Researcher: The design is an 80-residue minibinder against an archease domain-containing protein from an unclassified member of candidate division Zixibacteria.

Target: MPYKYTDIYSTADVGMIVTGRSLNELFADAALGLTEVVVDLEGLDDGRQIDIELEADSLDDLFFIWLSEVVYHKDADSFLVKKVNVNIETVGRIKLKAELYGDTIDPLRHTLKVDVKAVTLYRLKVEQINDHWRGEAVFDL

Starting binder: DPDRDYRRFRREVEAFLAAGETEFVFRLPELAFVVTYRRTKDGKESRLRVSYDEEKVTAEEVRLAGLMAYYIERRAKIAR

Structure prediction before any mutation:
């Protein structure tokens, strides 16, 4: 499994750990892991598309802003991410371009679970471990 | 502690938005920097300012201020 959760039934937050063989995989799977806190992914269509471009001074900041964008579009556009294409360039300032495919929140079609209010700075980290990448984040519910 | 400061900031922003107020001010301990957000009552115009003493502020505080600015601008857009 590319992601798993910690402390799921905390009244205040839930943690997530993600692994990937590349930064692109890590970020894509992290977006899906966040979404699966909110909804069962199985019931989602992928007919809507949102494109995102981000820049940051570090991978940790990029990861924070990336996950925060997923939360933002969920709240602003009722958008739930089902599939992600991500390209990250680390030469110079770190840049991310992404195509997010997903669905509009529909309680009649979707199995909604628990809302994510915000991404926190607690334990937020992206690091390379041997031949793969690990990300950690904690979400306020 | 950056995480504690960020959590307090988010709580105050949400209270500000829920109250429908037009001016928000947040200060870090020892006044290393100040985040000020002002908006018109209809939310169509807004101004965000981050003010700090470059001789006293640390690089981590500047980064935190940037993340705080990102948060309030995004949340204010949703509220209006």
């Amino acid at each position: 499994m590319p992601y798993k959760y910690t402390d799921i039934y905390s009244t205040a937050d839930v943690g997530m750990i993600v692994t990937g063989r590349s930064l692109n995989e890590l970020f894509a799977d992290a977006a899906l892991g966040l979404t699966e806190v909110v909804v069962d992914l199985e019931g989602l269509d992928d007919g809507r598309q949102i494109d995102i471009e981000l820049e940051a001074d570090s991978l940790d900041d990029l990861f924070f802003i990336w996950l925060s964008e997923v939360v933002y579009h969920k709240d602003a556009d009722s958008f739930l991410v089902k599939k992600v294409n991500v390209n990250i360039e680390t030469v110079g300032r770190i840049k991310l371009k992404a195509e997010l495919y997903g669905d509009t929140i529909d309680p009649l079609r979707h199995t909604l679970k628990v809302d994510v209010k915000a991404v926190t700075l607690y334990r937020l980290k992206v690091e390379q471990i041997n031949d793969h990448w690990r990300g950690e984040a904690v979400f306020d519910l | 502690d950056p995480d504690r400061d960020y959590r307090r900031f988010r709580r105050e922003v949400e209270a500000f938005l829920a109250a429908g107020e037009t001016e928000f001010v947040f200060r870090l301990p020892e006044l290393a920097f100040v985040v000020t957000y002002r908006r018109t009552k209809d939310g169509k115009e807004s101004r965000l300012r981050v003010s700090y003493d470059e001789e006293k502020v640390t690089a981590e505080e500047v980064r935190l201020a940037g993340l705080m600015a990102y948060y309030i601008e995004r949340r204010a857009k949703i509220a209006r």

How does the binder sit?

Modeller: Every structure and effect on binding here is a computational prediction, at best a reasonable guess, and none is measured. The binder uses two helices. From the first, Asp3, Tyr6 and Arg10 reach the target's Phe64, Ala118, Leu121, Tyr122 and Asp140. From the second, Arg63, Leu67, Tyr70, Arg74, Arg75 and Ile78 follow a helical stretch of the target from Asp61 to Ala76, mixing hydrophobic contacts with salt bridges. This design is our initial template, and any mutant that improves on the template replaces it.

Researcher: Take Val25Glu, in the binder's first strand. The valine has no lasting contact with the target.

Modeller: Predicted binding is essentially unchanged. The glutamate makes no steady contact either, so this position seems to tolerate a charge without profiting from it. The template keeps valine.

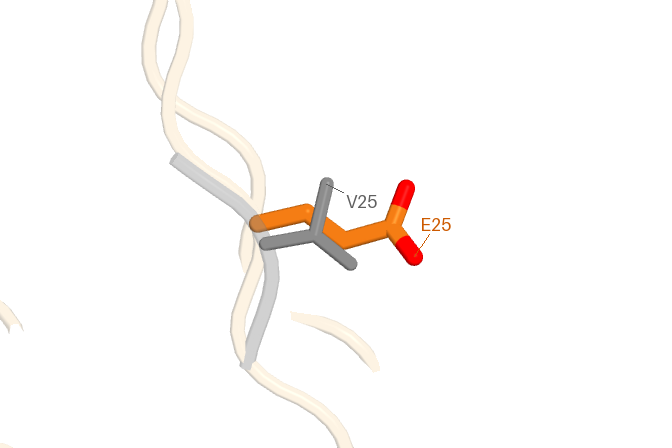
Val25Glu, with no target residue near enough to draw; close-ups show the old side chain in gray, the new one in orange and target residues in blue. Only one of the repeated predictions is pictured each time, with dashes for its possible hydrogen bonds; only those that persist from model to model count as bonds in the text.

Researcher: What about Leu67Phe, in the second helix? The leucine rests against the target's Phe64 and Leu121.

Modeller: Predicted affinity increases greatly, and this mutant becomes the template. Phenylalanine keeps those contacts and also reaches the target's Asp61. Its broad ring probably covers the hydrophobic patch more fully than leucine can.

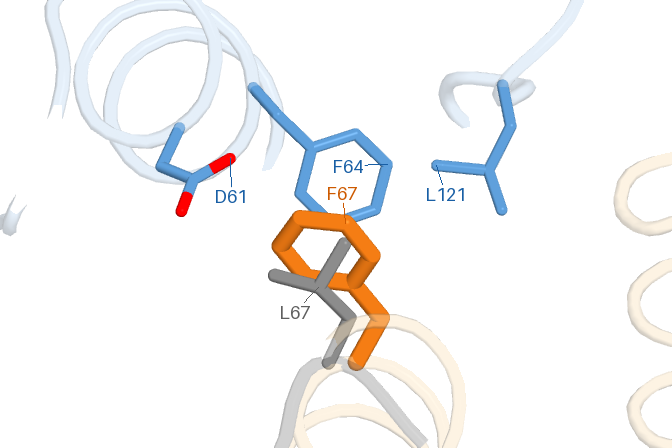
Leu67Phe with target residues Asp61, Phe64 and Leu121.

Researcher: Tyr70, on the same helix, lies against the target's Ile65, Ser68 and Glu69 and hydrogen-bonds to that glutamate. What does Tyr70Lys do?

Modeller: It is expected to hurt badly, so tyrosine stays. The mutant has no reliable binding arrangement from which to read contacts. Lysine might look like a natural partner for Glu69, but a nearby opposite charge is no guarantee, perhaps because a charged group is costly to tuck into this part of the interface.

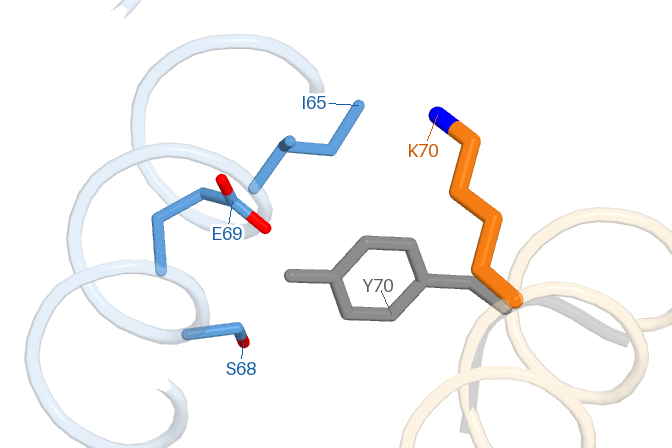
Tyr70Lys laid onto the earlier design's pose, with target residues Ile65, Ser68 and Glu69.

Researcher: Consider Asp3Ser+Ile78Lys. In the first helix, Asp3 nestles against the target's Leu121 and Tyr122 and hydrogen-bonds to their backbone. In the second, Ile78 contacts the target's Tyr72, Asp75 and Ala76.

Modeller: Predicted binding is sharply reduced, and the binder cannot be placed with confidence. Serine may fail to hold the backbone, lysine may suit a largely nonpolar spot poorly, or both. The pair cannot tell us which, and neither mutation is kept.

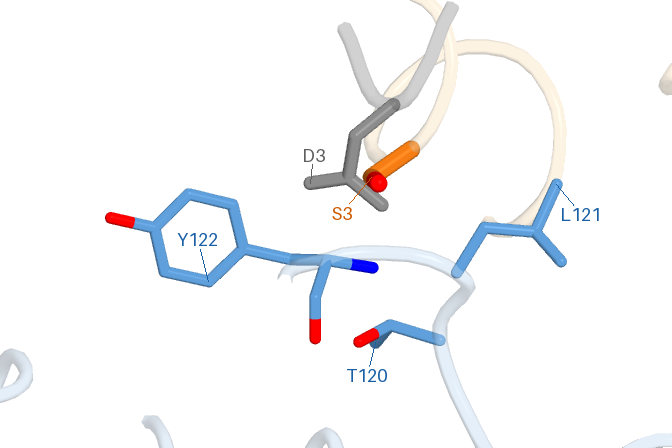
Asp3Ser with target residues Thr120, Leu121 and Tyr122.

Researcher: And Ile78Arg alone, replacing the same isoleucine against the target's Tyr72, Asp75 and Ala76?

Modeller: Predicted affinity decreases steeply, so isoleucine remains. Arginine still touches Asp75 and Ala76 and forms a salt bridge with Asp75, but it leaves Tyr72. Meanwhile the binder's Arg75 loses its own bridge to that aspartate. The mutant seems to give up hydrophobic contact merely to swap one salt bridge for another.

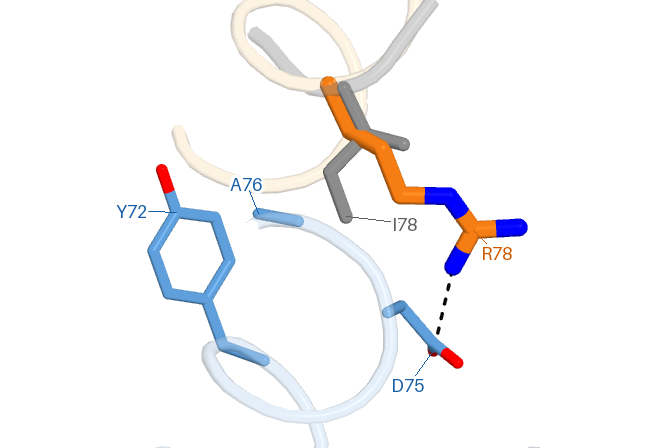
Ile78Arg with target residues Tyr72, Asp75 and Ala76.

Researcher: The binder's Leu64, in the second helix, only grazes the target's Leu121. How does Leu64Asn fare?

Modeller: It is expected to hurt and is not adopted. Asparagine grazes Leu121 too, so the contacts do not explain the loss. It is more polar than leucine and less suited to a helix, which could weaken the binder's own structure.

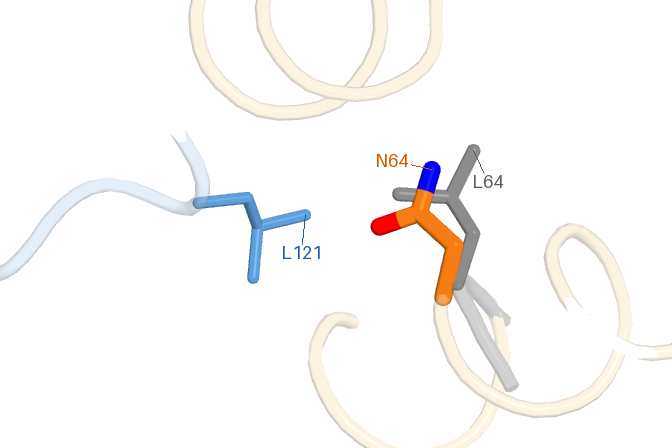
Leu64Asn with target residue Leu121.

Researcher: Arg49Asp reverses a charge in the binder's third strand, where the arginine has no regular partner on the target.

Modeller: Predicted binding is improved, and Asp49 joins the template. It has no such partner either. An effect on the binder's fold or charge distribution is possible, but the interface offers no explanation.

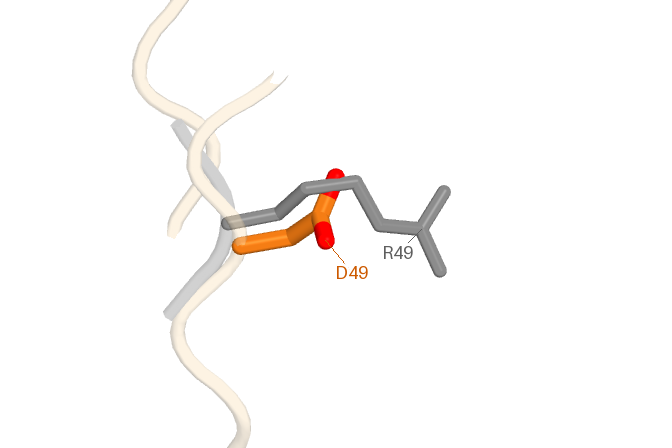
Arg49Asp, with no target residue near enough to draw.

Researcher: What happens with Val13Phe? This valine is in the binder's first helix and does not steadily touch the target.

Modeller: There is no appreciable change in predicted affinity, and valine is retained. The larger ring finds no lasting contact. Elsewhere, the bridge from the binder's Arg75 to the target's Asp75 disappears, which suggests that it contributes little.

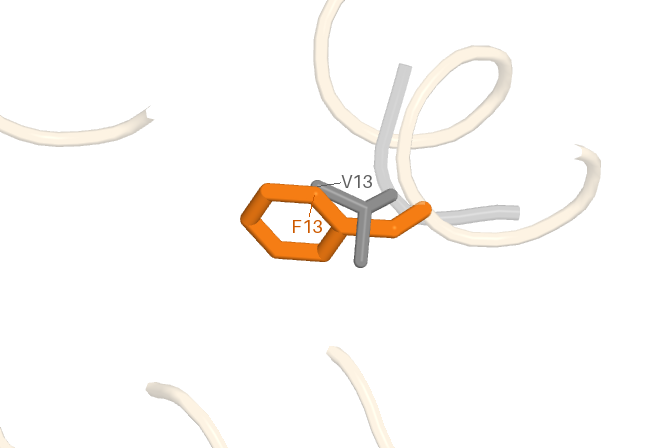
Val13Phe, with no target residue near enough to draw.

Researcher: In the current template, Arg7 on the first helix forms a salt bridge with the target's Asp140. What about Arg7Gln?

Modeller: Predicted affinity decreases, so we keep arginine. Glutamine makes no steady contact, and the binder's Arg75 again loses its bridge. The likeliest cause is the removal of a positive charge facing an acidic part of the target.

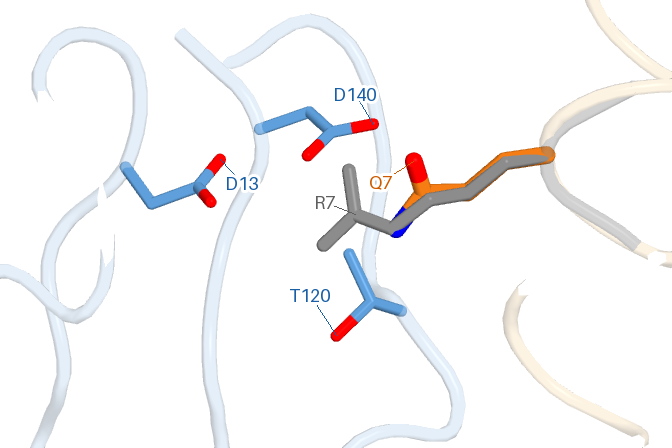
Arg7Gln with target residues Asp13, Thr120 and Asp140.

Researcher: Glu14Arg+Ala32Ser changes a residue in the binder's first helix and another in a loop. Neither is in sustained contact with the target.

Modeller: Together they are expected to help, and both enter the template. The new residues also lack sustained contacts, so the gain has no direct explanation, and neither mutation can be given the credit separately.

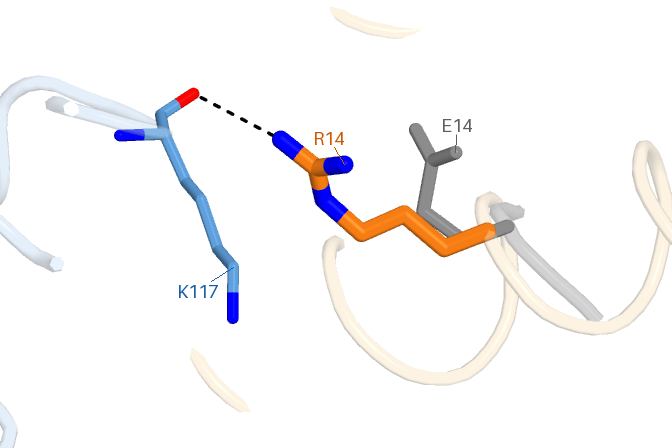
Glu14Arg with target residue Lys117.

Researcher: Arg10, in the first helix, leans on the target's Ala118 and forms a salt bridge with Asp140. How does Arg10His compare?

Modeller: Predicted binding is much reduced, and Arg10 stays. Histidine only brushes Ala118 and Val119, and the bridge is gone. Being shorter and mostly neutral, it probably supplies neither the reach nor the charge needed here. The binder's Arg7 gains a contact with the target's Thr120, without making up the loss.

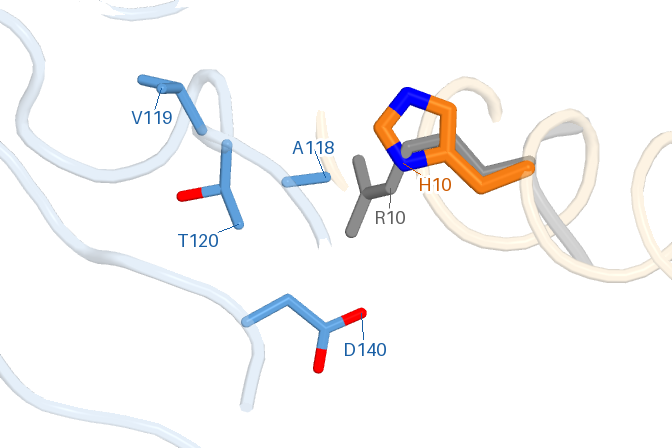
Arg10His with target residues Ala118, Val119, Thr120 and Asp140.

Researcher: In this template, Tyr70 sits against the target's Ser68 and hydrogen-bonds to Glu69. What does Tyr70Gln do?

Modeller: It leaves predicted binding about the same, so the template is unaltered. Glutamine makes only a glancing contact with Glu69, so the ring and its hydrogen bond appear dispensable here. Lysine's poor showing, although on an earlier template, may therefore owe more to what it introduces than to the loss of tyrosine.

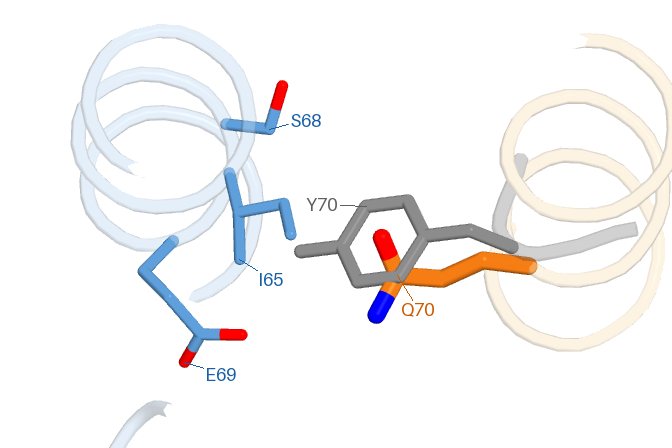
Tyr70Gln with target residues Ile65, Ser68 and Glu69.

Researcher: A turn along the second helix, Arg74 forms a salt bridge with the target's Glu69 and lies against Tyr72. What about Arg74Leu?

Modeller: That is expected to hurt a great deal, and it is set aside. Leucine keeps the contact with Tyr72 but cannot pair with Glu69. Hydrophobic contact alone apparently does not replace arginine's combination of a long chain and a charged tip.

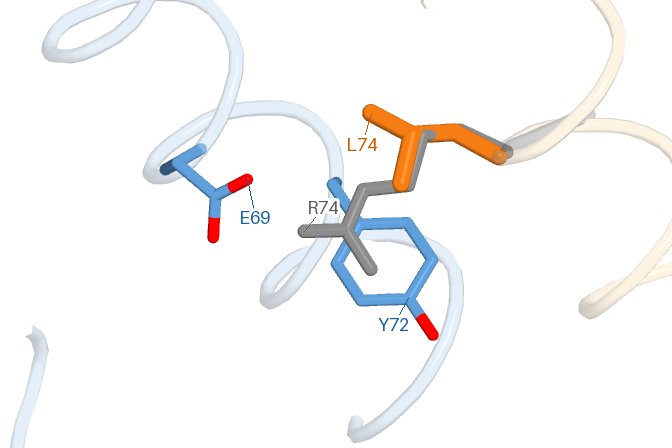
Arg74Leu with target residues Glu69 and Tyr72.

Researcher: And Arg74Asp, replacing that same partner of the target's Glu69 and Tyr72?

Modeller: Predicted affinity decreases, though less than with leucine, and arginine stays. Aspartate still touches Tyr72 but puts a negative charge close to Glu69. Both replacements lose the salt bridge, which plausibly accounts for both declines. The contacts do not show why leucine costs more despite avoiding that repulsion.

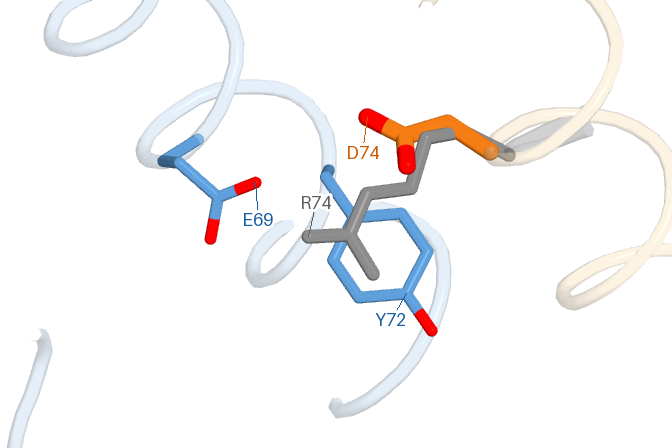
Arg74Asp with target residues Glu69 and Tyr72.

Researcher: Tyr6, in the first helix, presses against the target's Phe64 and Leu121. What is the prediction for Tyr6Lys?

Modeller: A large drop in predicted affinity, with no dependable placement of the binder. Tyr6 shares this hydrophobic patch with the binder's Phe67, and a flexible, charged side chain is probably a poor substitute for a ring against it. Tyrosine is kept.

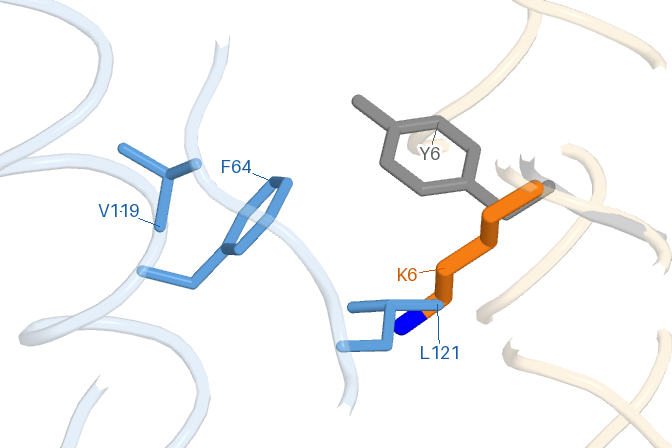
Tyr6Lys laid onto the earlier design's pose, with target residues Phe64, Val119 and Leu121.

Researcher: Take Arg63Ile+Tyr70Trp, both in the second helix. Arg63 lies along the target's Asp61 and forms a salt bridge with it, while Tyr70 meets Ser68 and hydrogen-bonds to Glu69.

Modeller: Predicted binding is greatly reduced, and neither is carried forward. Isoleucine hardly reaches Asp61. Tryptophan keeps the hydrogen bond and spreads over Ser68, Glu69 and Tyr72, while the binder's Phe67 picks up the target's Ile65. The lost salt bridge is a reasonable suspect, but the bulkier ring could also contribute. Added contacts need not mean a better design.

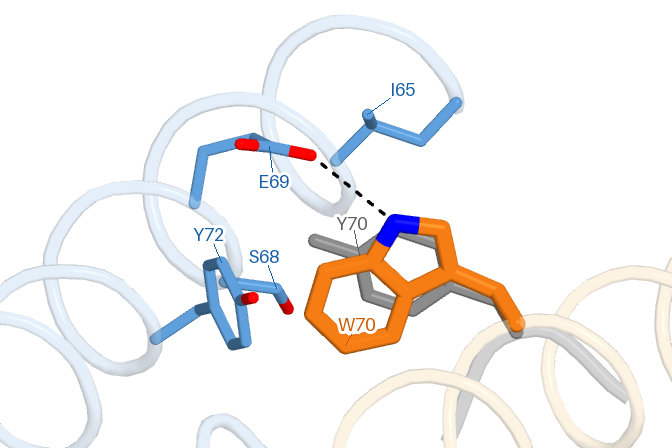
Tyr70Trp with target residues Ile65, Ser68, Glu69 and Tyr72.

Researcher: Phe67Leu restores the starting residue where the ring now touches the target's Asp61, Phe64 and Leu121. How does it fare?

Modeller: It is expected to hurt, so phenylalanine remains. Leucine holds on to Phe64 and Leu121 but no longer reaches Asp61. This agrees with the forward mutation and supports the idea that the larger ring fills the site better.

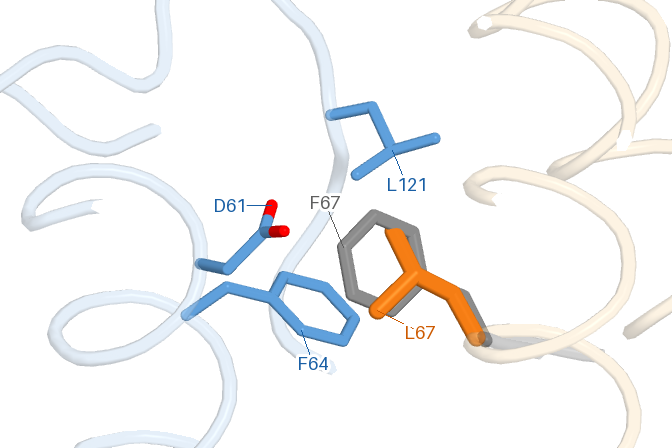
Phe67Leu with target residues Asp61, Phe64 and Leu121.

Researcher: What about Arg75Tyr? The binder's Arg75, in the second helix, forms a salt bridge with the target's Asp75.

Modeller: Predicted affinity holds roughly steady, and the template keeps arginine. Tyrosine hydrogen-bonds to Asp75 and settles against it and the target's Tyr72. These contacts may compensate for the bridge, or the bridge may matter little, as Val13Phe suggests.

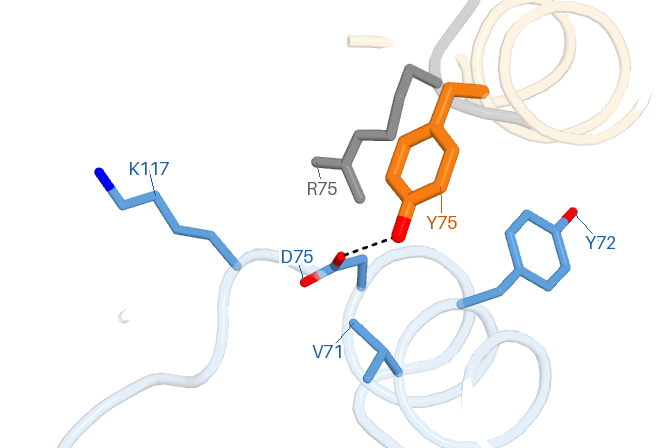
Arg75Tyr with target residues Val71, Tyr72, Asp75 and Lys117.

Researcher: Arg7, in the first helix, now forms salt bridges with the target's Asp13 and Asp140. What does Arg7Lys do?

Modeller: Predicted binding is effectively unchanged, and arginine stays. Lysine has no persistent contact, yet it avoids the loss seen with glutamine. A positive charge near these aspartates may matter more than a fixed salt bridge.

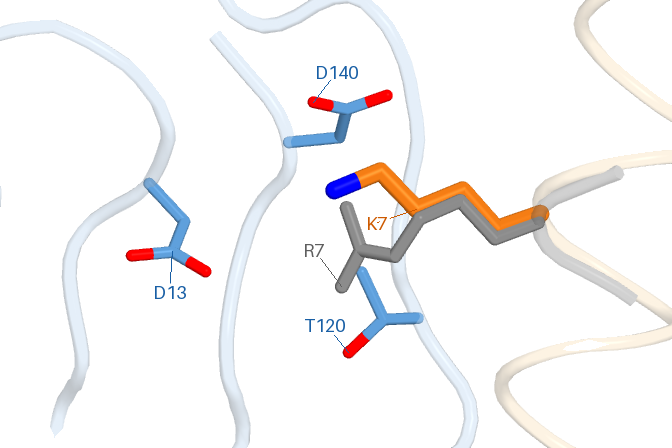
Arg7Lys with target residues Asp13, Thr120 and Asp140.

Researcher: Which design comes out best overall?

Modeller: The template carrying Glu14Arg+Ala32Ser+Arg49Asp+Leu67Phe. Its predicted binding is greatly improved over the start, and its interface is modelled with confidence. Of these mutations, only Leu67Phe makes steady contact with the target.

Final binder: DPDRDYRRFRREVRAFLAAGETEFVFRLPELSFVVTYRRTKDGKESRLDVSYDEEKVTAEEVRLAGFMAYYIERRAKIAR

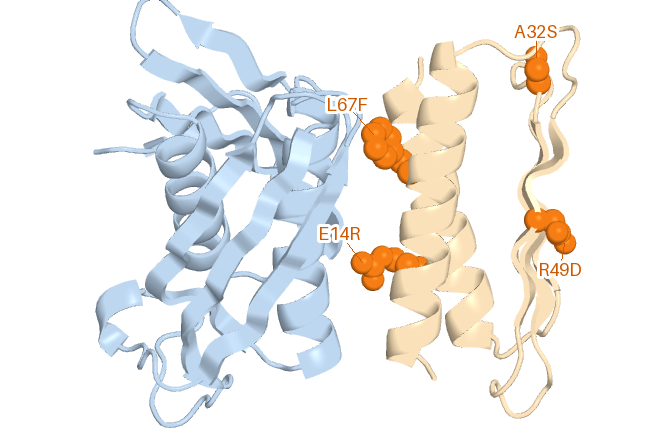
The whole final complex, with the target in pale blue, the binder in pale orange and side chains that differ from the start as orange spheres.

Researcher: So what does this target want from a binder?

Modeller: The predictions favor aromatic rings at binder positions 6 and 67, covering the target's Phe64 and Leu121, and a hydrophobic residue such as isoleucine at 78, against its Tyr72 and Ala76. Around these, they favor positive charges facing the target's acids: arginine at 10 for Asp140, arginine at 74 for Glu69, and arginine or lysine at 7 near Asp13 and Asp140.

The binder's Asp3, which holds the target's backbone at Leu121 and Tyr122, and Arg63, which pairs with its Asp61, are sensible to keep, though each is changed only within a pair. Position 70 accepts tyrosine or glutamine, and 75 accepts arginine or tyrosine. Away from the interface, the predictions favor Asp49 and the combination of Arg14 and Ser32, for unclear reasons.

They argue against lysine at 6 or 70, arginine at 78, asparagine at 64, and removing the positive charge at 7, 10 or 74. Although this face of the target is rich in acids, adding a positive charge at the expense of a hydrophobic contact is expected to be a poor trade.